Interviewer: The target is a Vps16 N-terminal domain-containing protein from Meloidogyne.

Target sequence: MNIAVDQCLSVAAHHFDSKLQKQLLKAASIGMRRCQRPYDADKFVRICRLLRVLNALRLMGIPLTFTQLEELSPASIVDRLVVLGHWPMAVKLCEFLEINSKEGVYKVIAHWCLAMMTTFKEQNRDSESANAHRIAELAQRLISRLRQYPAISYADVAEMASRQGLPALAEILLDLETNVADK

Starting nanobody, numbered sequentially: DVQLVESGGGLVQPGGSLRLSCAASGRTVSNYTMGWFRQAPGKAREFVVAIDRFGFTLDAVSLEGRFTISRDNAKNTVYLQINSLRPEDTAVYYCASSTNPRYYDPDNPDYYDYWGQGTLVTVSS

Predicted starting complex, target first:
Amino acid sequence: MNIAVDQCLSVAAHHFDSKLQKQLLKAASIGMRRCQRPYDADKFVRICRLLRVLNALRLMGIPLTFTQLEELSPASIVDRLVVLGHWPMAVKLCEFLEINSKEGVYKVIAHWCLAMMTTFKEQNRDSESANAHRIAELAQRLISRLRQYPAISYADVAEMASRQGLPALAEILLDLETNVADK
Amino acid sequence: DVQLVESGGGLVQPGGSLRLSCAASGRTVSNYTMGWFRQAPGKAREFVVAIDRFGFTLDAVSLEGRFTISRDNAKNTVYLQINSLRPEDTAVYYCASSTNPRYYDPDNPDYYDYWGQGTLVTVSS
Repeated sequence: MNIAVDQCLSVAAHHFDSKLQKQLLKAASIGMRRCQRPYDADKFVRICRLLRVLNALRLMGIPLTFTQLEELSPASIVDRLVVLGHWPMAVKLCEFLEINSKEGVYKVIAHWCLAMMTTFKEQNRDSESANAHRIAELAQRLISRLRQYPAISYADVAEMASRQGLPALAEILLDLETNVADK
Repeated sequence: DVQLVESGGGLVQPGGSLRLSCAASGRTVSNYTMGWFRQAPGKAREFVVAIDRFGFTLDAVSLEGRFTISRDNAKNTVYLQINSLRPEDTAVYYCASSTNPRYYDPDNPDYYDYWGQGTLVTVSS
């Protein structure tokens, strides 16, 4: 019975059709109840969680096999999620996979902020320096992002802005950090 | 052949509420990021709120959650619910639809490739 359960889970793990996945998981759960030894329930739950991640990635156009996803470390999973460029989905997947917030959500939001700064620099390449109005607009967009996804501090983003050659932006964010820290 | 047609604008008193509609054709609203922007006379276009194909929303912090986006897929229509209206909310409101570029950036006007003609909201006592 354990071999049959493992075979059902293996087929479900490598199949992209969600209806068939559900049928195989139902068959595996029935088989688990009939094993003479208790089947590893943590393995079953992990397979179900990973299949939901695989299905979400497929919808975004990135088809991974279960084996490929299972062999990835948490850091490698986060790196691949960052490459997708859909930052809210990446945050949701980190949370669903229960990745530590310092290694998962923090890293995703940091890359999102960095992408916003890089896009800003490209859009203002022909300007000797970005004017105060454009910097203020970018700051408001970053503030909006950080309020919706508060995994990263204004001080951390200000340091990123300084490293990207945007000192006026860094100053705006540092001023907000000192004011917001009391609230 | 993508068209976005806003409606529902008009004159309202401060503290009131209003719902704007954006009827889409040539593009299915559930498959794209849909956004609302506004432009007061003499000012730059300002981001209000957006919803993407996965249901994630992003709204402008300065608007304090008074603006809510929703969609009705059967009618291929996106809505903007505006609550606790203030005189500074007076503007032309625009519906926009994304190109769905790789890097999600819904509060950047360059993220959107189709725009409606706008509907005027006037808030006065």

All structures and binding outcomes here come from computation, not measurement.

What does F56->G + L58->V do in the first round?

Designer: Predicted binding is greatly reduced. In the binder's CDR2, F56 lies against target H86, P88, M89 and K92, while L58 grazes R145 and Q148. The variant has no reliable pose. Losing the aromatic ring probably costs most, though the substitutions aren't separated. The starting design remains the reference.

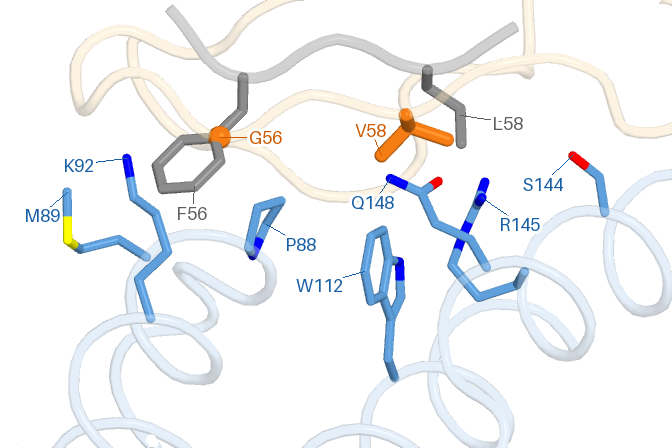
F56->G + L58->V near target P88, M89, K92 and R145, with old side chains gray, new ones orange and target residues blue. These views use one predicted model apiece and draw its polar contacts as dashes; the text follows the consensus of the predictions, so the two can differ.

Interviewer: What about D110->H?

Designer: The binder is more likely to bind, by the model. In CDR3, the aspartate only brushes target Q123, whereas histidine rests against it, and binder L58 now settles onto target R145. The ring may offer a broader contact surface. This becomes the reference.

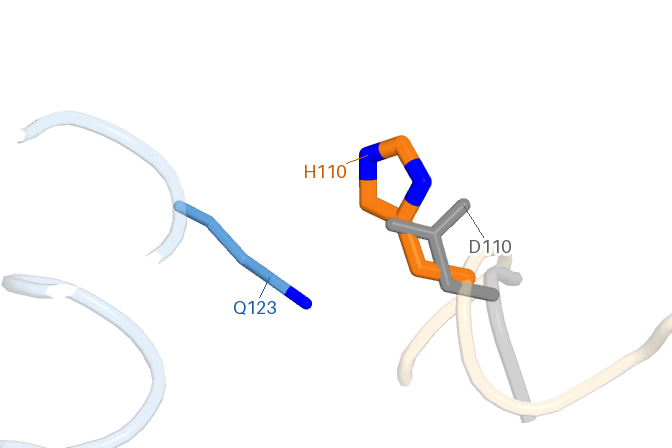
D110->H beside target Q123.

Interviewer: And D52->I + L58->A + Y104->R?

Designer: Predicted binding falls sharply, so the reference stands. Binder D52, in CDR2, hydrogen-bonds to target H86, and L58 leans on R145. Y104, in CDR3, makes a backbone hydrogen bond with target G85 and nestles against H86, W87, P88 and W112. The variant cannot be placed with confidence. Isoleucine lacks a hydrogen-bonding side chain, alanine is short and arginine is charged, so any could be responsible.

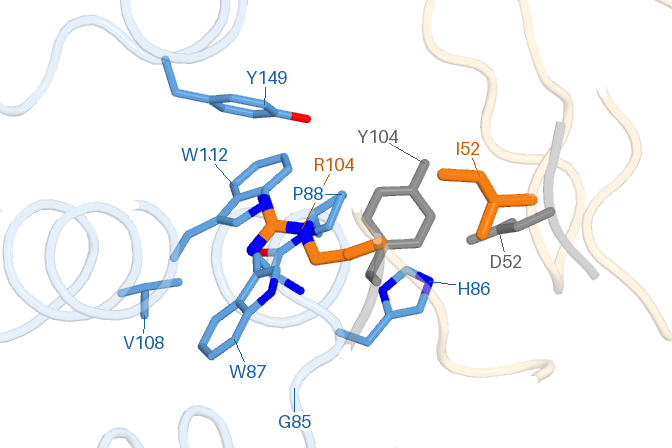
D52->I and Y104->R, overlaid on the reference pose, near target G85, H86, W87, P88 and W112.

Interviewer: How does Y104->P + P106->Y + N108->D fare?

Designer: It is much less likely to bind, by the model, and is dropped. In the reference's CDR3, P106 skims target R145 and N108 hydrogen-bonds to Q123. No dependable pose remains. Proline at 104 removes both the aromatic ring and the backbone NH, and relocating a proline could reshape the loop, but the effects are entangled.

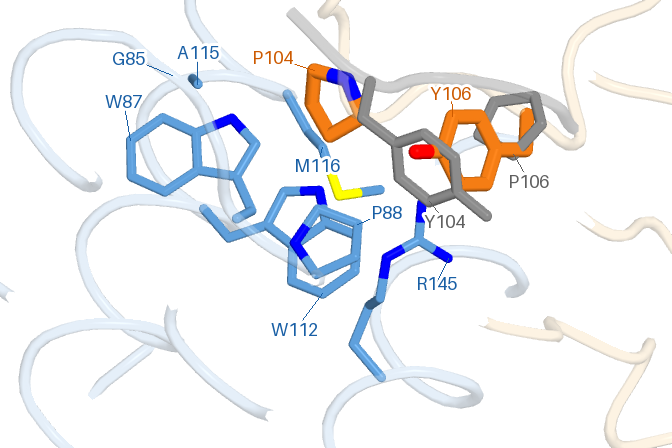
Y104->P and P106->Y near target G85, W87, P88, W112 and R145.

Interviewer: What happens with Y104->R + D105->G?

Designer: Predicted binding is again far lower, and we keep the reference. D105 in CDR3 forms salt bridges with target R141 and R145. Glycine removes that charge, while arginine replaces the tyrosine with a positive side chain near an already positive patch. Either might explain why the model finds no convincing pose.

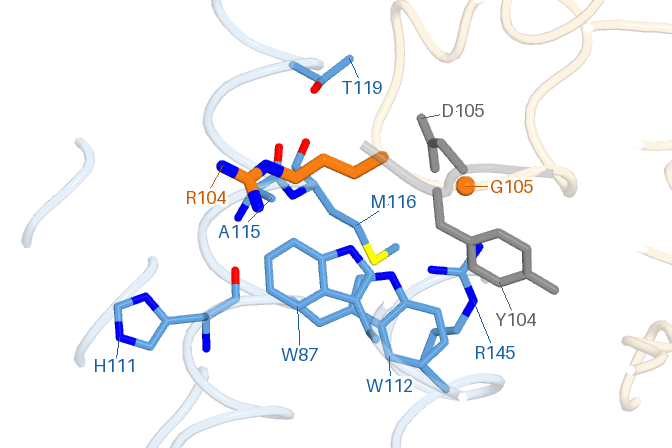
Y104->R + D105->G, overlaid on the reference pose, near target W87, W112 and R145.

Interviewer: And R53->F?

Designer: Predicted binding is improved. The CDR2 arginine has no lasting target contact, but phenylalanine sits against target A56, L59, M60 and M89, a hydrophobic patch that plausibly prefers a nonpolar ring. The pose shifts too. Binder F54 leaves M60 and H86 for K92, and F56 trades M89 for W112 and Q148. This is the new reference.

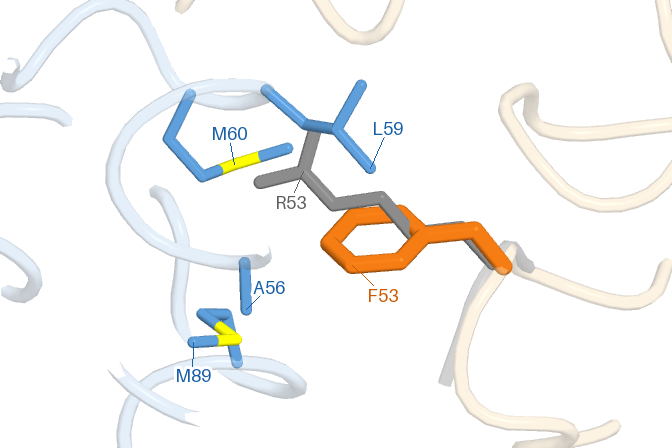
R53->F, with the old binder overlaid on the new pose, beside target A56, L59, M60 and M89.

Interviewer: What does Y104->H give?

Designer: A large drop in predicted binding, so tyrosine stays. In the reference it meets target P88 and W112 and bonds to G85 through its backbone. Histidine could in principle keep that bond, yet the pose becomes uncertain. This lone substitution suggests the site needs the larger, more hydrophobic ring.

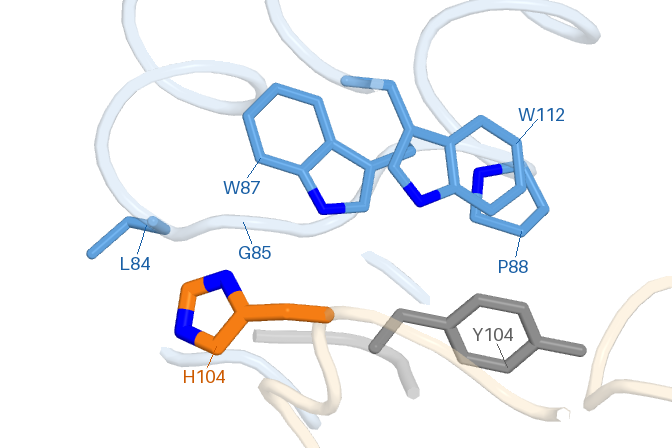
Y104->H near target G85, W87, P88 and W112.

Interviewer: And D52->N?

Designer: By the model, it is far less likely to bind, and it isn't kept. Binder D52 makes only glancing contact with target P88 in this reference, so the contacts don't explain why no trustworthy pose emerges. Asparagine is similar in size, which hints that the charge matters, perhaps for the shape of CDR2.

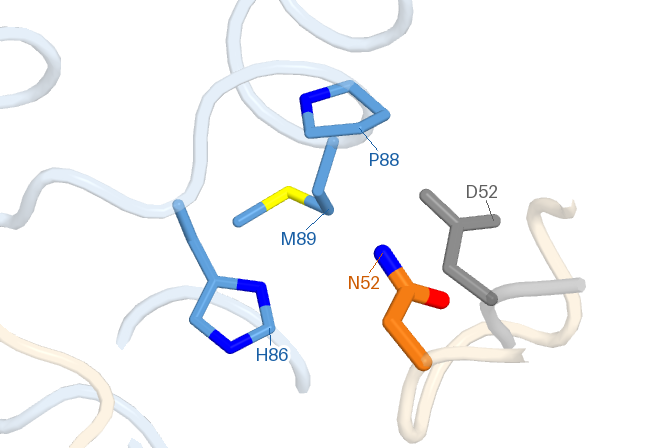
D52->N near target H86, P88 and M89.

Interviewer: What about D107->E?

Designer: Predicted binding is strongly reduced, leaving the reference in place. D107 in CDR3 lies against target R141 and forms salt bridges with it and R145. Glutamate keeps the charge but gives no reliable pose. Its extra methylene may put the carboxylate in the wrong place.

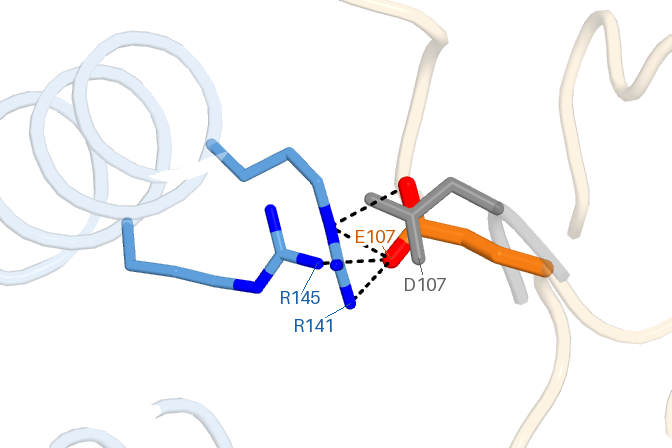
D107->E beside target R141 and R145.

Interviewer: How about L58->Y + D105->N?

Designer: That pair is much less likely to bind, by the model, and is set aside. Binder L58 rests on target S144 and R145, and D105 pairs with R141 and R145. The variant's placement is uncertain. Tyrosine may crowd the helix, and neutral asparagine cannot form salt bridges, but this round cannot apportion the loss.

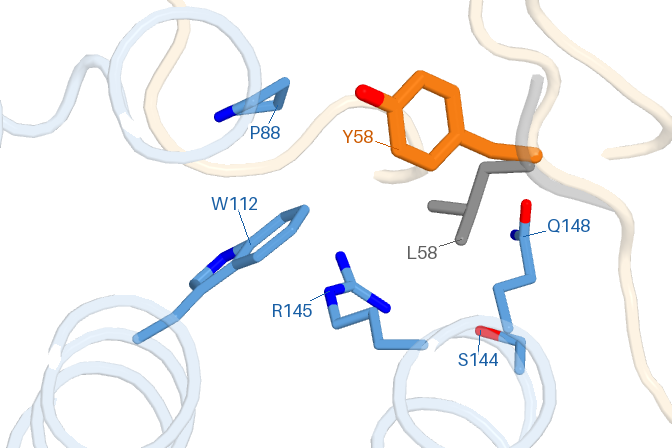
L58->Y, overlaid on the reference pose, near target S144, R145 and Q148.

Interviewer: What comes of V29->I + F54->S + T99->D?

Designer: Predicted binding improves, and all three enter the reference. Binder F54 touches target M89 and K92. Serine gives up M89 but stays against K92 and adds a hydrogen bond involving the backbone, while binder D52 moves onto target P88. Positions 29 in CDR1 and 99 in CDR3 have no steady contact before or after. A small residue may let CDR2 sit closer, though no single substitution can take the credit.

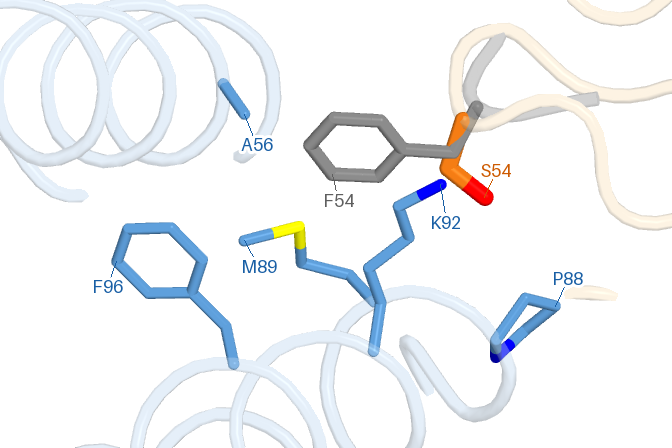
F54->S near target P88, M89 and K92.

Interviewer: And F53->Y + L58->P?

Designer: Predicted binding is essentially unchanged, so the reference holds. Tyrosine keeps target M60 and M89, loses A56, and adds P88 and a backbone hydrogen bond with K92. Proline only grazes S144 and Q148, where leucine lay firmly on S144 and R145. Elsewhere, binder T57 gains a hydrogen bond to target Q148, while binder D59 and V61 lose R147. The gains and losses may cancel.

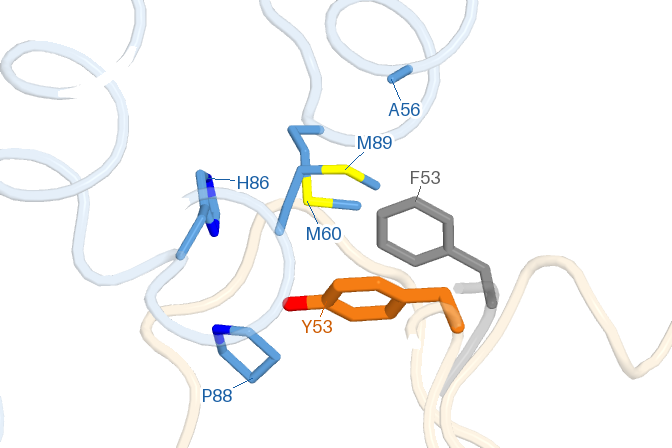
F53->Y near target A56, M60, P88 and M89.

Interviewer: What does S98->D do?

Designer: Predicted binding stays about level, and the reference is retained. Neither side chain at this CDR3 position touches the target consistently, though binder D52 loses its contact with target P88.

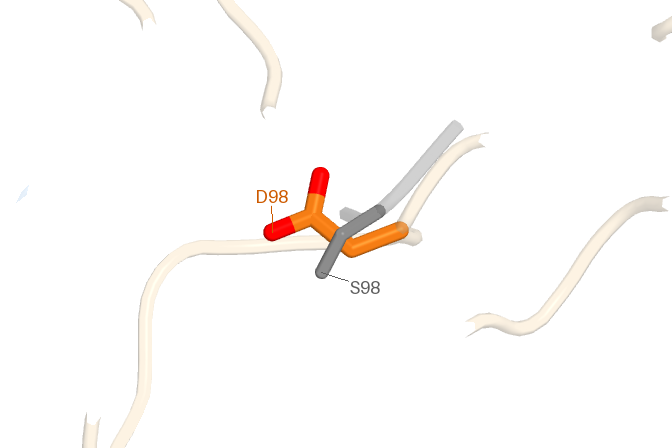
S98->D, with no target residue close enough to draw.

Interviewer: And N100->D?

Designer: The model finds it about as likely to bind, so it isn't adopted. The CDR3 asparagine brushes target L59, and aspartate makes no steady contact. Again binder D52 comes off P88.

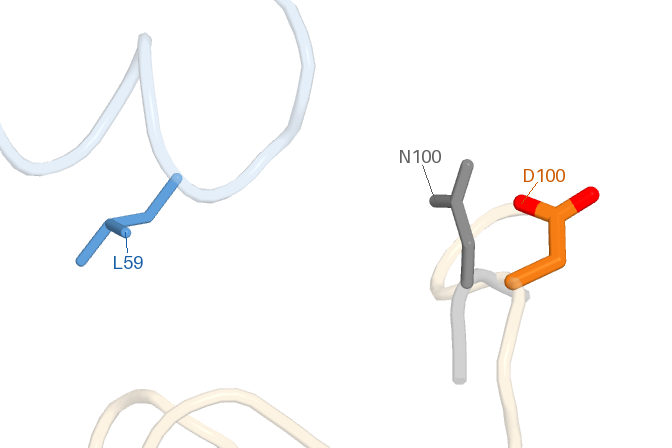
N100->D near target L59.

Interviewer: What about S98->D + N100->D together?

Designer: The pair is more likely to bind, by the model, and becomes the reference. Neither aspartate holds a target contact. Binder Y103 gains a backbone hydrogen bond with target L84 and stops packing against G85, and D52 again leaves P88. Added negative charge might adjust CDR3 or complement the target's arginines, but the contacts don't show why it takes both.

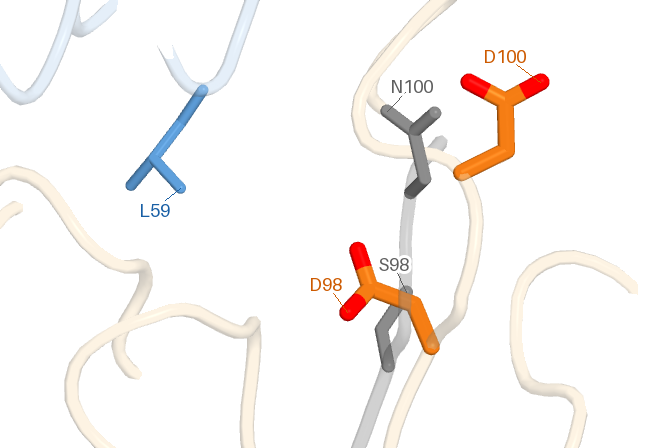
S98->D + N100->D near target L59.

Interviewer: Which design is best overall?

Designer: This last reference, carrying V29->I + R53->F + F54->S + S98->D + T99->D + N100->D + D110->H. Its predicted binding is far better than at the start, and its modelled interface is confident.

Final sequence: DVQLVESGGGLVQPGGSLRLSCAASGRTISNYTMGWFRQAPGKAREFVVAIDFSGFTLDAVSLEGRFTISRDNAKNTVYLQINSLRPEDTAVYYCASDDDPRYYDPDNPHYYDYWGQGTLVTVSS

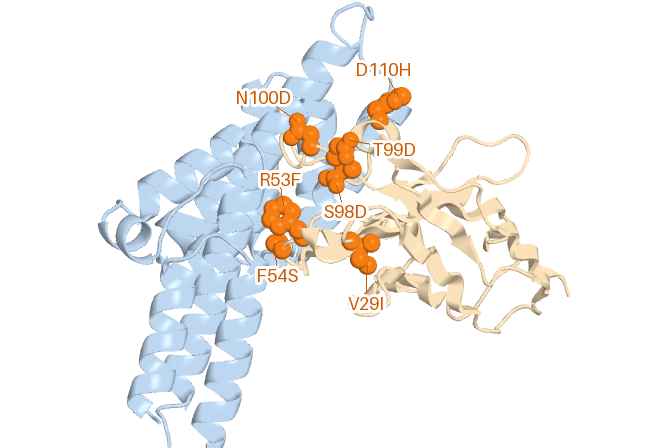
The final complex, with the target pale blue, the binder pale orange and side chains that differ from the start as orange spheres.

Interviewer: So what does this target want from a binder?

Designer: The predictions favor an aromatic ring at binder 53 for the hydrophobic patch of target A56, L59, M60 and M89. They favor tyrosine at 104 against target H86, W87, P88 and W112, with the backbone of binder 103 and 104 bonding to target L84 and G85. Aspartates at 105 and 107 suit target R141 and R145, and aspartate at 52 hydrogen-bonds to H86.

Further along CDR2, the best design has serine at 54 by target K92, phenylalanine at 56 against P88 and W112, and leucine at 58 on S144 and R145. Binder D59 and framework V61 engage target R147. Aspartates at 98 and 100 help as a pair.

The predictions argue against replacing binder Y104, neutralizing D52 or lengthening D107, since even conservative substitutions there cost heavily. Removing the F56 ring or the D105 charge also looks risky, although those changes appear only in combinations.